# An antibody Fv against an actinomycete VOC domain-containing protein

The binder covers a patch of β-strands and an adjoining loop on a VOC domain-containing protein from Actinomycetes. This surface mixes hydrophobic side chains with charged and polar ones.

Target sequence: MAAMTLALGMITVDALAPAPLATWWADQLGGRIVEENDGYFVVVAVGEGTPLFAFQQVEDPTPGKNRIHLDLTTDDLESEVERLVAAGATKIADREMPGFAWVTLADPDGNQFCVSARHEAEATS

Starting design: VH: EVQLVQSGAEVKKPGSSVKVSCKASGYDFEYSGVSWVRQAPGQGLEWMGEIQLLYGSIYYAQKFQGRVTITADESTSTAYMELSSLRSEDTAVYYCARVSIVIRAINYWGQGTLVTVSS VL: NFMLTQPHSVSESPGKTVTISCTRSSGDIGGSFVQWYQQRPGSAPTTVIYRDRNKHSGVPDRFSGSIDSSSNSASLTISGLKTEDEADYYCQSRESSSGYTVFGGGTKLTVL

Computed backbone of the complex, before any changes:
Amino acid sequence: MAAMTLALGMITVDALAPAPLATWWADQLGGRIVEENDGYFVVVAVGEGTPLFAFQQVEDPTPGKNRIHLDLTTDDLESEVERLVAAGATKIADREMPGFAWVTLADPDGNQFCVSARHEAEATS
Amino acid sequence: EVQLVQSGAEVKKPGSSVKVSCKASGYDFEYSGVSWVRQAPGQGLEWMGEIQLLYGSIYYAQKFQGRVTITADESTSTAYMELSSLRSEDTAVYYCARVSIVIRAINYWGQGTLVTVSS
Amino acid sequence: NFMLTQPHSVSESPGKTVTISCTRSSGDIGGSFVQWYQQRPGSAPTTVIYRDRNKHSGVPDRFSGSIDSSSNSASLTISGLKTEDEADYYCQSRESSSGYTVFGGGTKLTVL
């Protein structure tokens, strides 16, 4: 059998202050912090089959728009966007095309990500 | 609070085996590693091996290869170290320690288990 | 494999600064992270420094770690020495290719 030589184990975000950002994302994704490492490297587990989501302390995070962009799905796009903004996200833009809509937001550190409705993006499960 | 609680002291005869247990609590056992380190009386710390539970990896120090077996039971959050063919120079305190998956460093230590090997 | 060499003992007066060295025999000291552990008599070790300079939770600011590539060594520096700092100190690193863990021989710090 041909071996898979790579697997996506973890997505790591550079941050000046990992702990509050990790906590924010754990809350939004229904995850839990599994390692804090004194705030230097905070690891969030989201769920089985999902890569770990981690936050590493750096002194000078790359400025500007992030080059890696998370695409997330939810059952009710409008309600979830309102909840995210109330939780501290910044709404950047509404996007749409025929039969498909999504919203671009920024997390509290300014990292952009998109949210779309599951029935329009990917199959559930 | 993170805790690693080890099994009690043991007295063994040369040629026998010992199995030390290390019960973890206060963290997600499956997302970490357990390292085993021993310390002979009056001596320094000596690494024996390590299990990384997330990926199922097991590493042994060459000195102990063939004599040490490290296992874990995720359902009870317990790691085990078994050392066979015991000799008097295996008399030591045996420590288990939690290893961070990303830092790959020990951050918490068990209380130690004294194993005395005497004829 | 490589060795980590520490002085057998160091001593210094309360309030002063001490540095404990940890020299790597082969391969670059900067090629793998260095940890430092403190062990008081009769007790299990506790983690003081990891990843060269990160202080573990509860470790006073007077403890610091550093790397010196020119001497191929790591150092643990303790300023403002207190009598409770009297302990054995161990450095530790991994072999970069295999992940094998190596401890230094240990340094007994006496605060006089």

All structures and binding effects here are computed, so however plausible, they remain unmeasured predictions. H: and L: mark the binder's heavy and light chains, and target residues have no prefix. Numbering runs sequentially along each chain.

At the start, CDR-H1 lies against R32, V34, A45 and L52. CDR-H3 meets E35, N37 and a hydrophobic patch of M10, F41 and V43, while the light chain covers the loop carrying D38 and Y40.

## The target's loop and neighbouring strands

Step 1. What does H:I103T + L:H56N + L:S57W do? H:I103 rests against N37 and F41, while L:H56 and the backbone of L:S57 hydrogen-bond to D38.

Result: The swaps are predicted to weaken binding greatly and are dropped. The variant cannot be placed reliably on the target. Lost hydrophobic surface or crowding near D38 could be responsible.

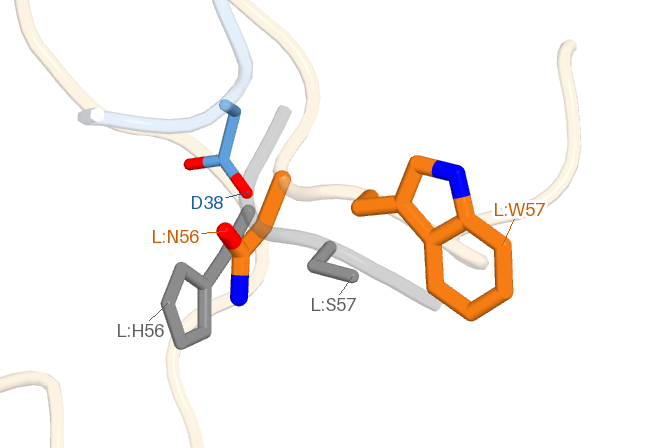
L:S57W and L:H56N near D38, laid onto the earlier pose, with old side chains gray, new ones orange and target residues blue. Each close-up shows one of several predicted models, with close polar atoms joined by dashes; the text follows the consensus of the predictions, so the two can differ.

Step 2. How does H:D28Q + H:I101H + L:H56Y fare? H:D28 forms a salt bridge with R32 and touches V34. H:I101 lies against E35 and bonds to it through its backbone, and L:H56 bonds to D38.

Result: Predicted binding weakens sharply, so the starting design stays. No dependable pose emerges. Glutamine cannot form the salt bridge, but the other swaps may matter as much.

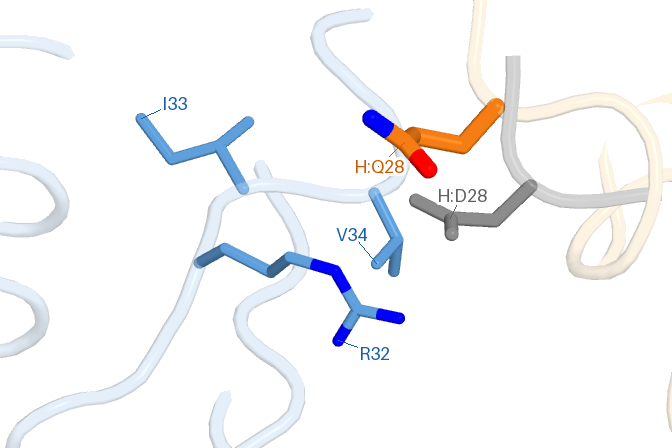
H:D28Q beside R32, I33 and V34.

Step 3. What follows from L:N54R, where the asparagine lies against Y40?

Result: Binding is predicted to stay about the same, and the swap is not kept. Arginine also rests on Y40, apparently doing the same job.

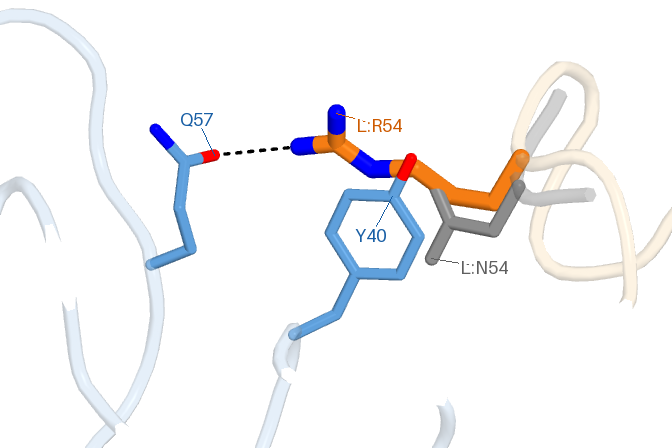
L:N54R with Y40 and Q57.

Step 4. What about H:D28E + H:Y31T + H:V102I? H:D28 pairs with R32, H:Y31 covers V34, A45 and L52, and H:V102 sits on M10, F41 and V43.

Result: This set is predicted to weaken binding severely and is discarded. Its placement is uncertain. Threonine probably covers less than the tyrosine ring, and even the two conservative swaps add length that may not fit.

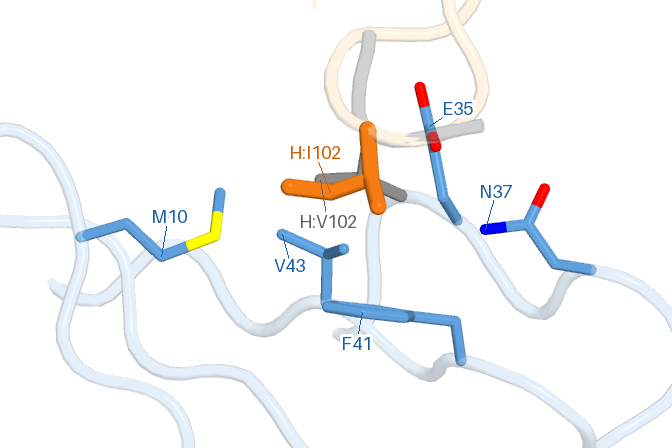
H:V102I among M10, E35, N37, F41 and V43.

## CDR-H3 and its surroundings

Step 5. What happens with H:N107M, where the asparagine only grazes N37?

Result: The swap is predicted to strengthen binding and joins the best design so far. Methionine merely brushes N37 and D38, so direct contacts do not explain the gain.

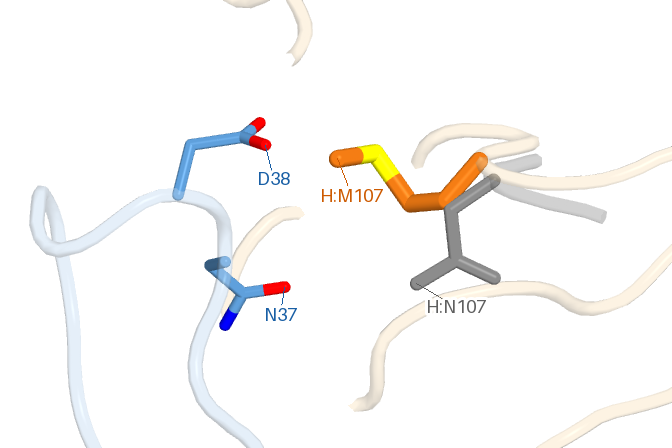
H:N107M near N37 and D38.

Step 6. What is the effect of H:S100A + H:I101F + L:H56Y? H:S100 hydrogen-bonds to E35 and N37, H:I101 contacts E35, and L:H56 bonds to D38.

Result: Binding is expected to weaken greatly, and none of the swaps is kept. The model finds no trustworthy pose. Alanine lacks serine's bonding hydroxyl, and the larger rings may fit poorly. L:H56Y also appears in step 2, but never alone.

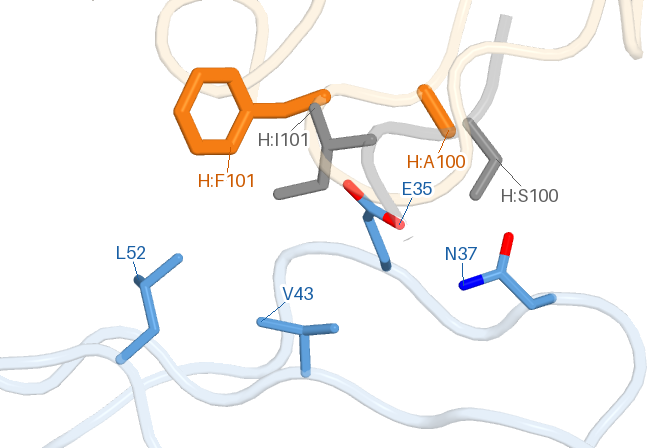
H:I101F and H:S100A with E35, N37, V43 and L52.

Step 7. How does H:Y31R + H:R98Y + H:V102L compare? H:Y31 covers V34, A45 and L52, H:R98 now just skims V34 and E35, and H:V102 meets M10, F41 and V43.

Result: A large weakening of binding is predicted, so the step 5 design stands. The new contacts cannot be assigned. A charge on a hydrophobic surface and a leucine too bulky for its site are both plausible causes.

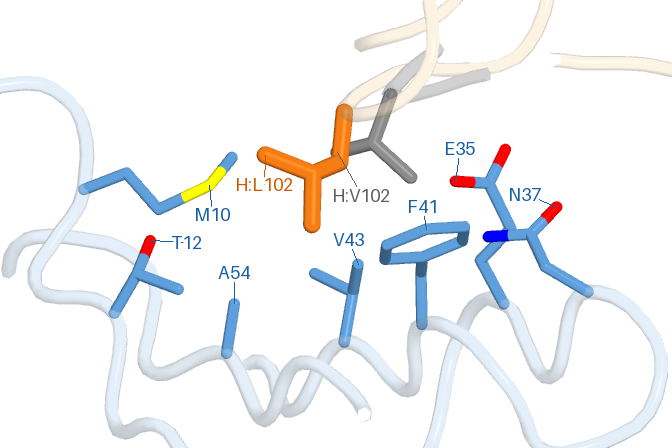
H:V102L with nearby residues including M10, F41 and V43.

## Around Y40 and E35

Step 8. What comes of H:Q52N + H:I103L + L:N54R? H:Q52 has no lasting target contact, H:I103 touches N37 and F41, and L:N54 touches Y40.

Result: Together they are predicted to strengthen binding, and all are carried forward. H:L103 keeps the old contacts and adds Y40, L:R54 rests on Y40 and hydrogen-bonds to Q57, and H:N52 stays out of contact. L:R51 also settles against Y40, while H:I101 loses its packing with E35. Fuller enclosure of the Y40 ring may help, but no single swap can take the credit.

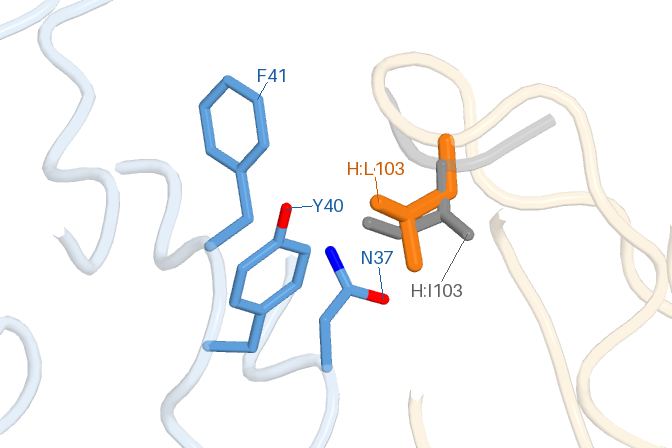
H:I103L beside N37, Y40 and F41.

Step 9. What does L:R54K do, given that the arginine touches Y40 and bonds to Q57?

Result: Predicted binding hardly changes, and arginine stays. Lysine still touches Y40, but the Q57 bond disappears, as does the packing of H:L103 and L:R51 against Y40. These contacts therefore seem dispensable, which leaves the gain in step 8 without a clear explanation.

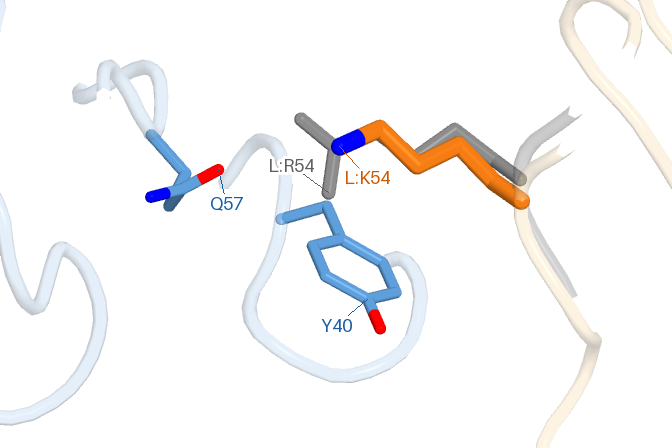
L:R54K with Y40 and Q57.

Step 10. How does H:L54F + L:Y50F + L:R51L fare? H:L54 grazes L52. The framework residue L:Y50 hydrogen-bonds to D38 and the N37 backbone, L:R51 bonds to Y40 and Q56, and both lean on Y40.

Result: The combination is predicted to weaken binding and is set aside. H:F54 packs against L52 and L:F50 against N37, D38 and Y40, but L:L51 has no steady contact. H:S100 also loses its E35 bond, H:V102 its packing with V43, and H:L103 its packing with Y40. The added nonpolar contact probably fails to repay the lost hydrogen bonds.

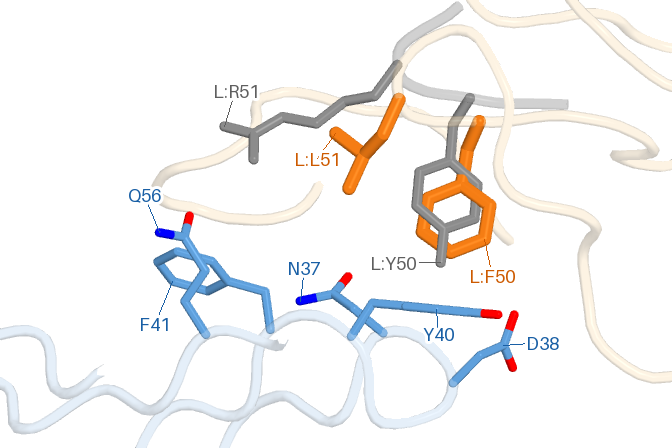
L:Y50F and L:R51L with N37, D38, Y40, F41 and Q56.

Step 11. What follows from H:S100N, where the serine hydrogen-bonds to E35?

Result: This swap alone is predicted to weaken binding greatly, so serine stays. Asparagine touches E35 but bonds to N37 instead. The Y40 and Q57 contacts lost elsewhere are those shed harmlessly in step 9, which points to a local cause, probably the missing E35 bond together with the extra bulk.

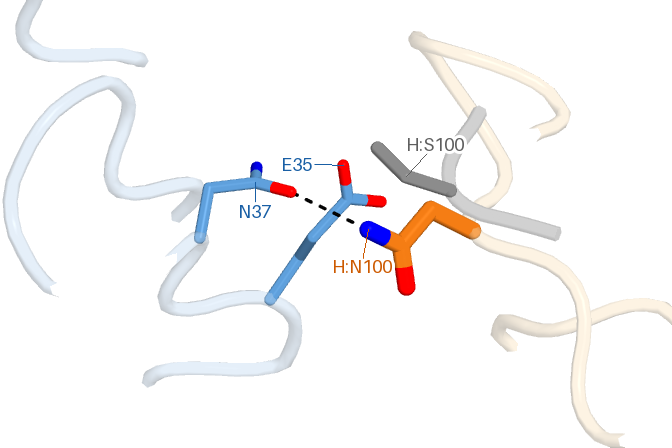
H:S100N beside E35 and N37.

## The flanks and centre of the interface

Step 12. What about L:K55R, where the lysine only brushes D38?

Result: The prediction is for essentially unchanged binding, and the swap is left out. Arginine keeps the positive charge and the same faint contact.

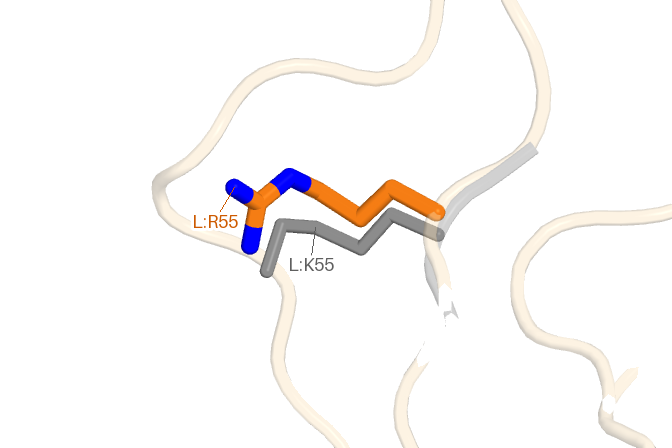
L:K55R, with no target residue close enough to draw.

Step 13. What is the effect of H:E30W + H:L103Y + L:S57N? H:E30 forms a salt bridge with R32, H:L103 touches N37, Y40 and F41, and the L:S57 backbone bonds to D38.

Result: Binding is predicted to weaken, and the set is dropped. H:W30 makes no stable contact, H:Y103 keeps leucine's partners, and L:N57 engages D38 more fully. CDR-H3 gains contact with E35, but H:V102 comes away from M10 and V43, and L:R51 stops packing against Y40. Losing the salt bridge and hydrophobic packing may outweigh the gains.

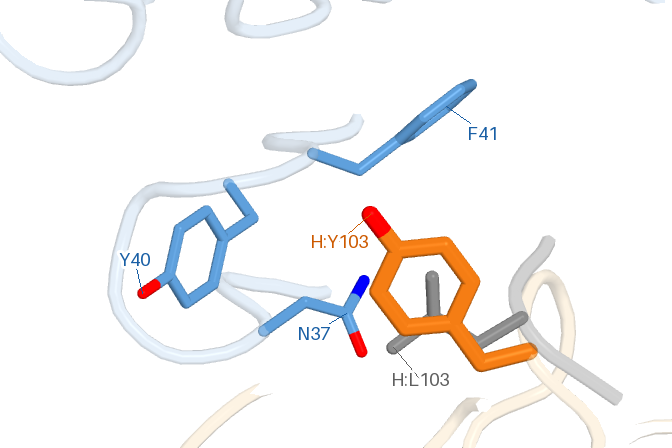
H:L103Y with N37, Y40 and F41.

Step 14. What happens with H:I101R, where the isoleucine bonds to E35 through its backbone?

Result: Modelled binding holds about level, and isoleucine is retained. Arginine makes the same backbone bond, which likely explains why so different a side chain is tolerated.

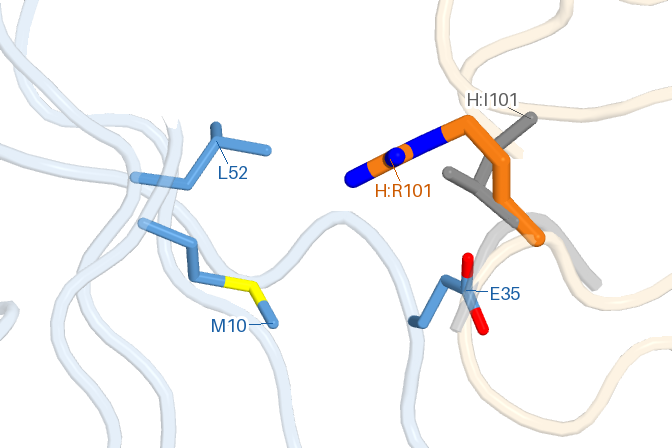
H:I101R near M10, E35 and L52.

Step 15. How does H:S100I + L:Y50M + L:R54E compare? H:S100 bonds to E35, L:Y50 to N37 and D38, and L:R54 to Q57. Both light-chain residues also touch Y40.

Result: These swaps are predicted to weaken binding drastically and are rejected. No reliable arrangement of the complex is found. Likely causes are the removal of bonding hydroxyls and a new negative charge near the loop carrying D38.

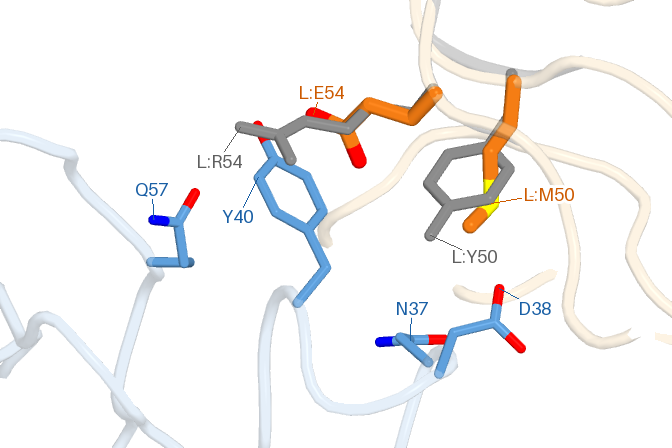
L:Y50M and L:R54E laid onto the earlier pose, with N37, D38, Y40 and Q57.

Step 16. What comes of H:G33A + H:V34H + L:K55R? Neither heavy-chain residue steadily contacts the target, and L:K55 skims D38.

Result: The set is predicted to strengthen binding and is kept. The swapped residues gain no contacts themselves, but H:L54 now packs against L52 and H:I101 against E35. Since L:K55R alone makes little difference in step 12, the heavy-chain pair may act indirectly by adjusting nearby loops.

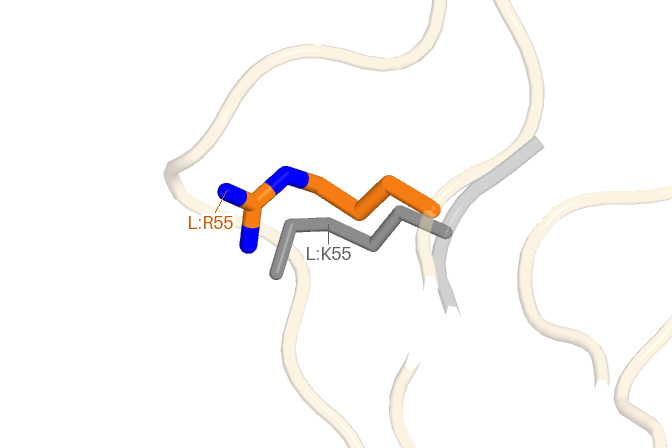
L:K55R, with no target residue within drawing range.

## The whole interface

The step 16 design is the best overall, and is predicted to bind far more strongly than the start. It carries H:G33A + H:V34H + H:Q52N + H:I103L + H:N107M + L:N54R + L:K55R, and its interface is modelled with confidence.

Final design: VH: EVQLVQSGAEVKKPGSSVKVSCKASGYDFEYSAHSWVRQAPGQGLEWMGEINLLYGSIYYAQKFQGRVTITADESTSTAYMELSSLRSEDTAVYYCARVSIVLRAIMYWGQGTLVTVSS VL: NFMLTQPHSVSESPGKTVTISCTRSSGDIGGSFVQWYQQRPGSAPTTVIYRDRRRHSGVPDRFSGSIDSSSNSASLTISGLKTEDEADYYCQSRESSSGYTVFGGGTKLTVL

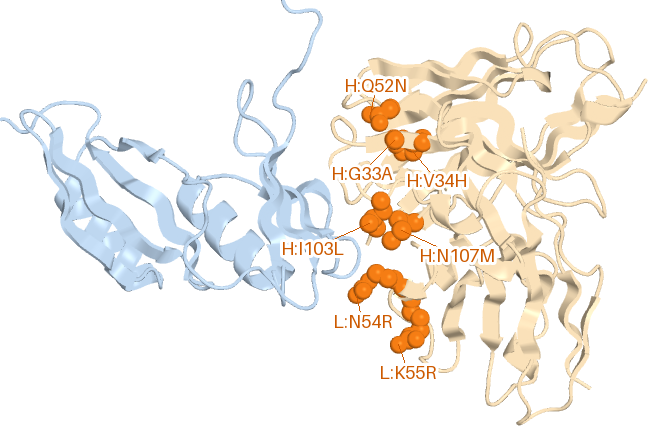
The final complex, with the target pale blue, the binder pale orange and side chains that differ from the start as orange spheres.

Along the strands, the predictions favor acidic H:D28 and H:E30 beside R32, aromatic H:Y31 over V34, A45 and L52, and compact, hydrophobic H:V102 on M10, F41 and V43. These preferences are inferred from combined swaps. The clearest individual case is the small hydroxyl side chain of H:S100 facing E35.

At the target's loop, they favor aliphatic H:L103 against N37, Y40 and F41, hydrogen bonds to D38 from L:Y50, L:H56 and L:S57, and L:R51 beside Y40. Either arginine or lysine serves at L:54, and H:101 accepts isoleucine or arginine. Positions with little direct contact also deserve attention, as methionine at H:107 shows.

The predictions argue against enlarging H:S100 and, less directly, against enlarging H:V102, removing the acids beside R32, or trading the light chain's hydrogen bonds for nonpolar contact.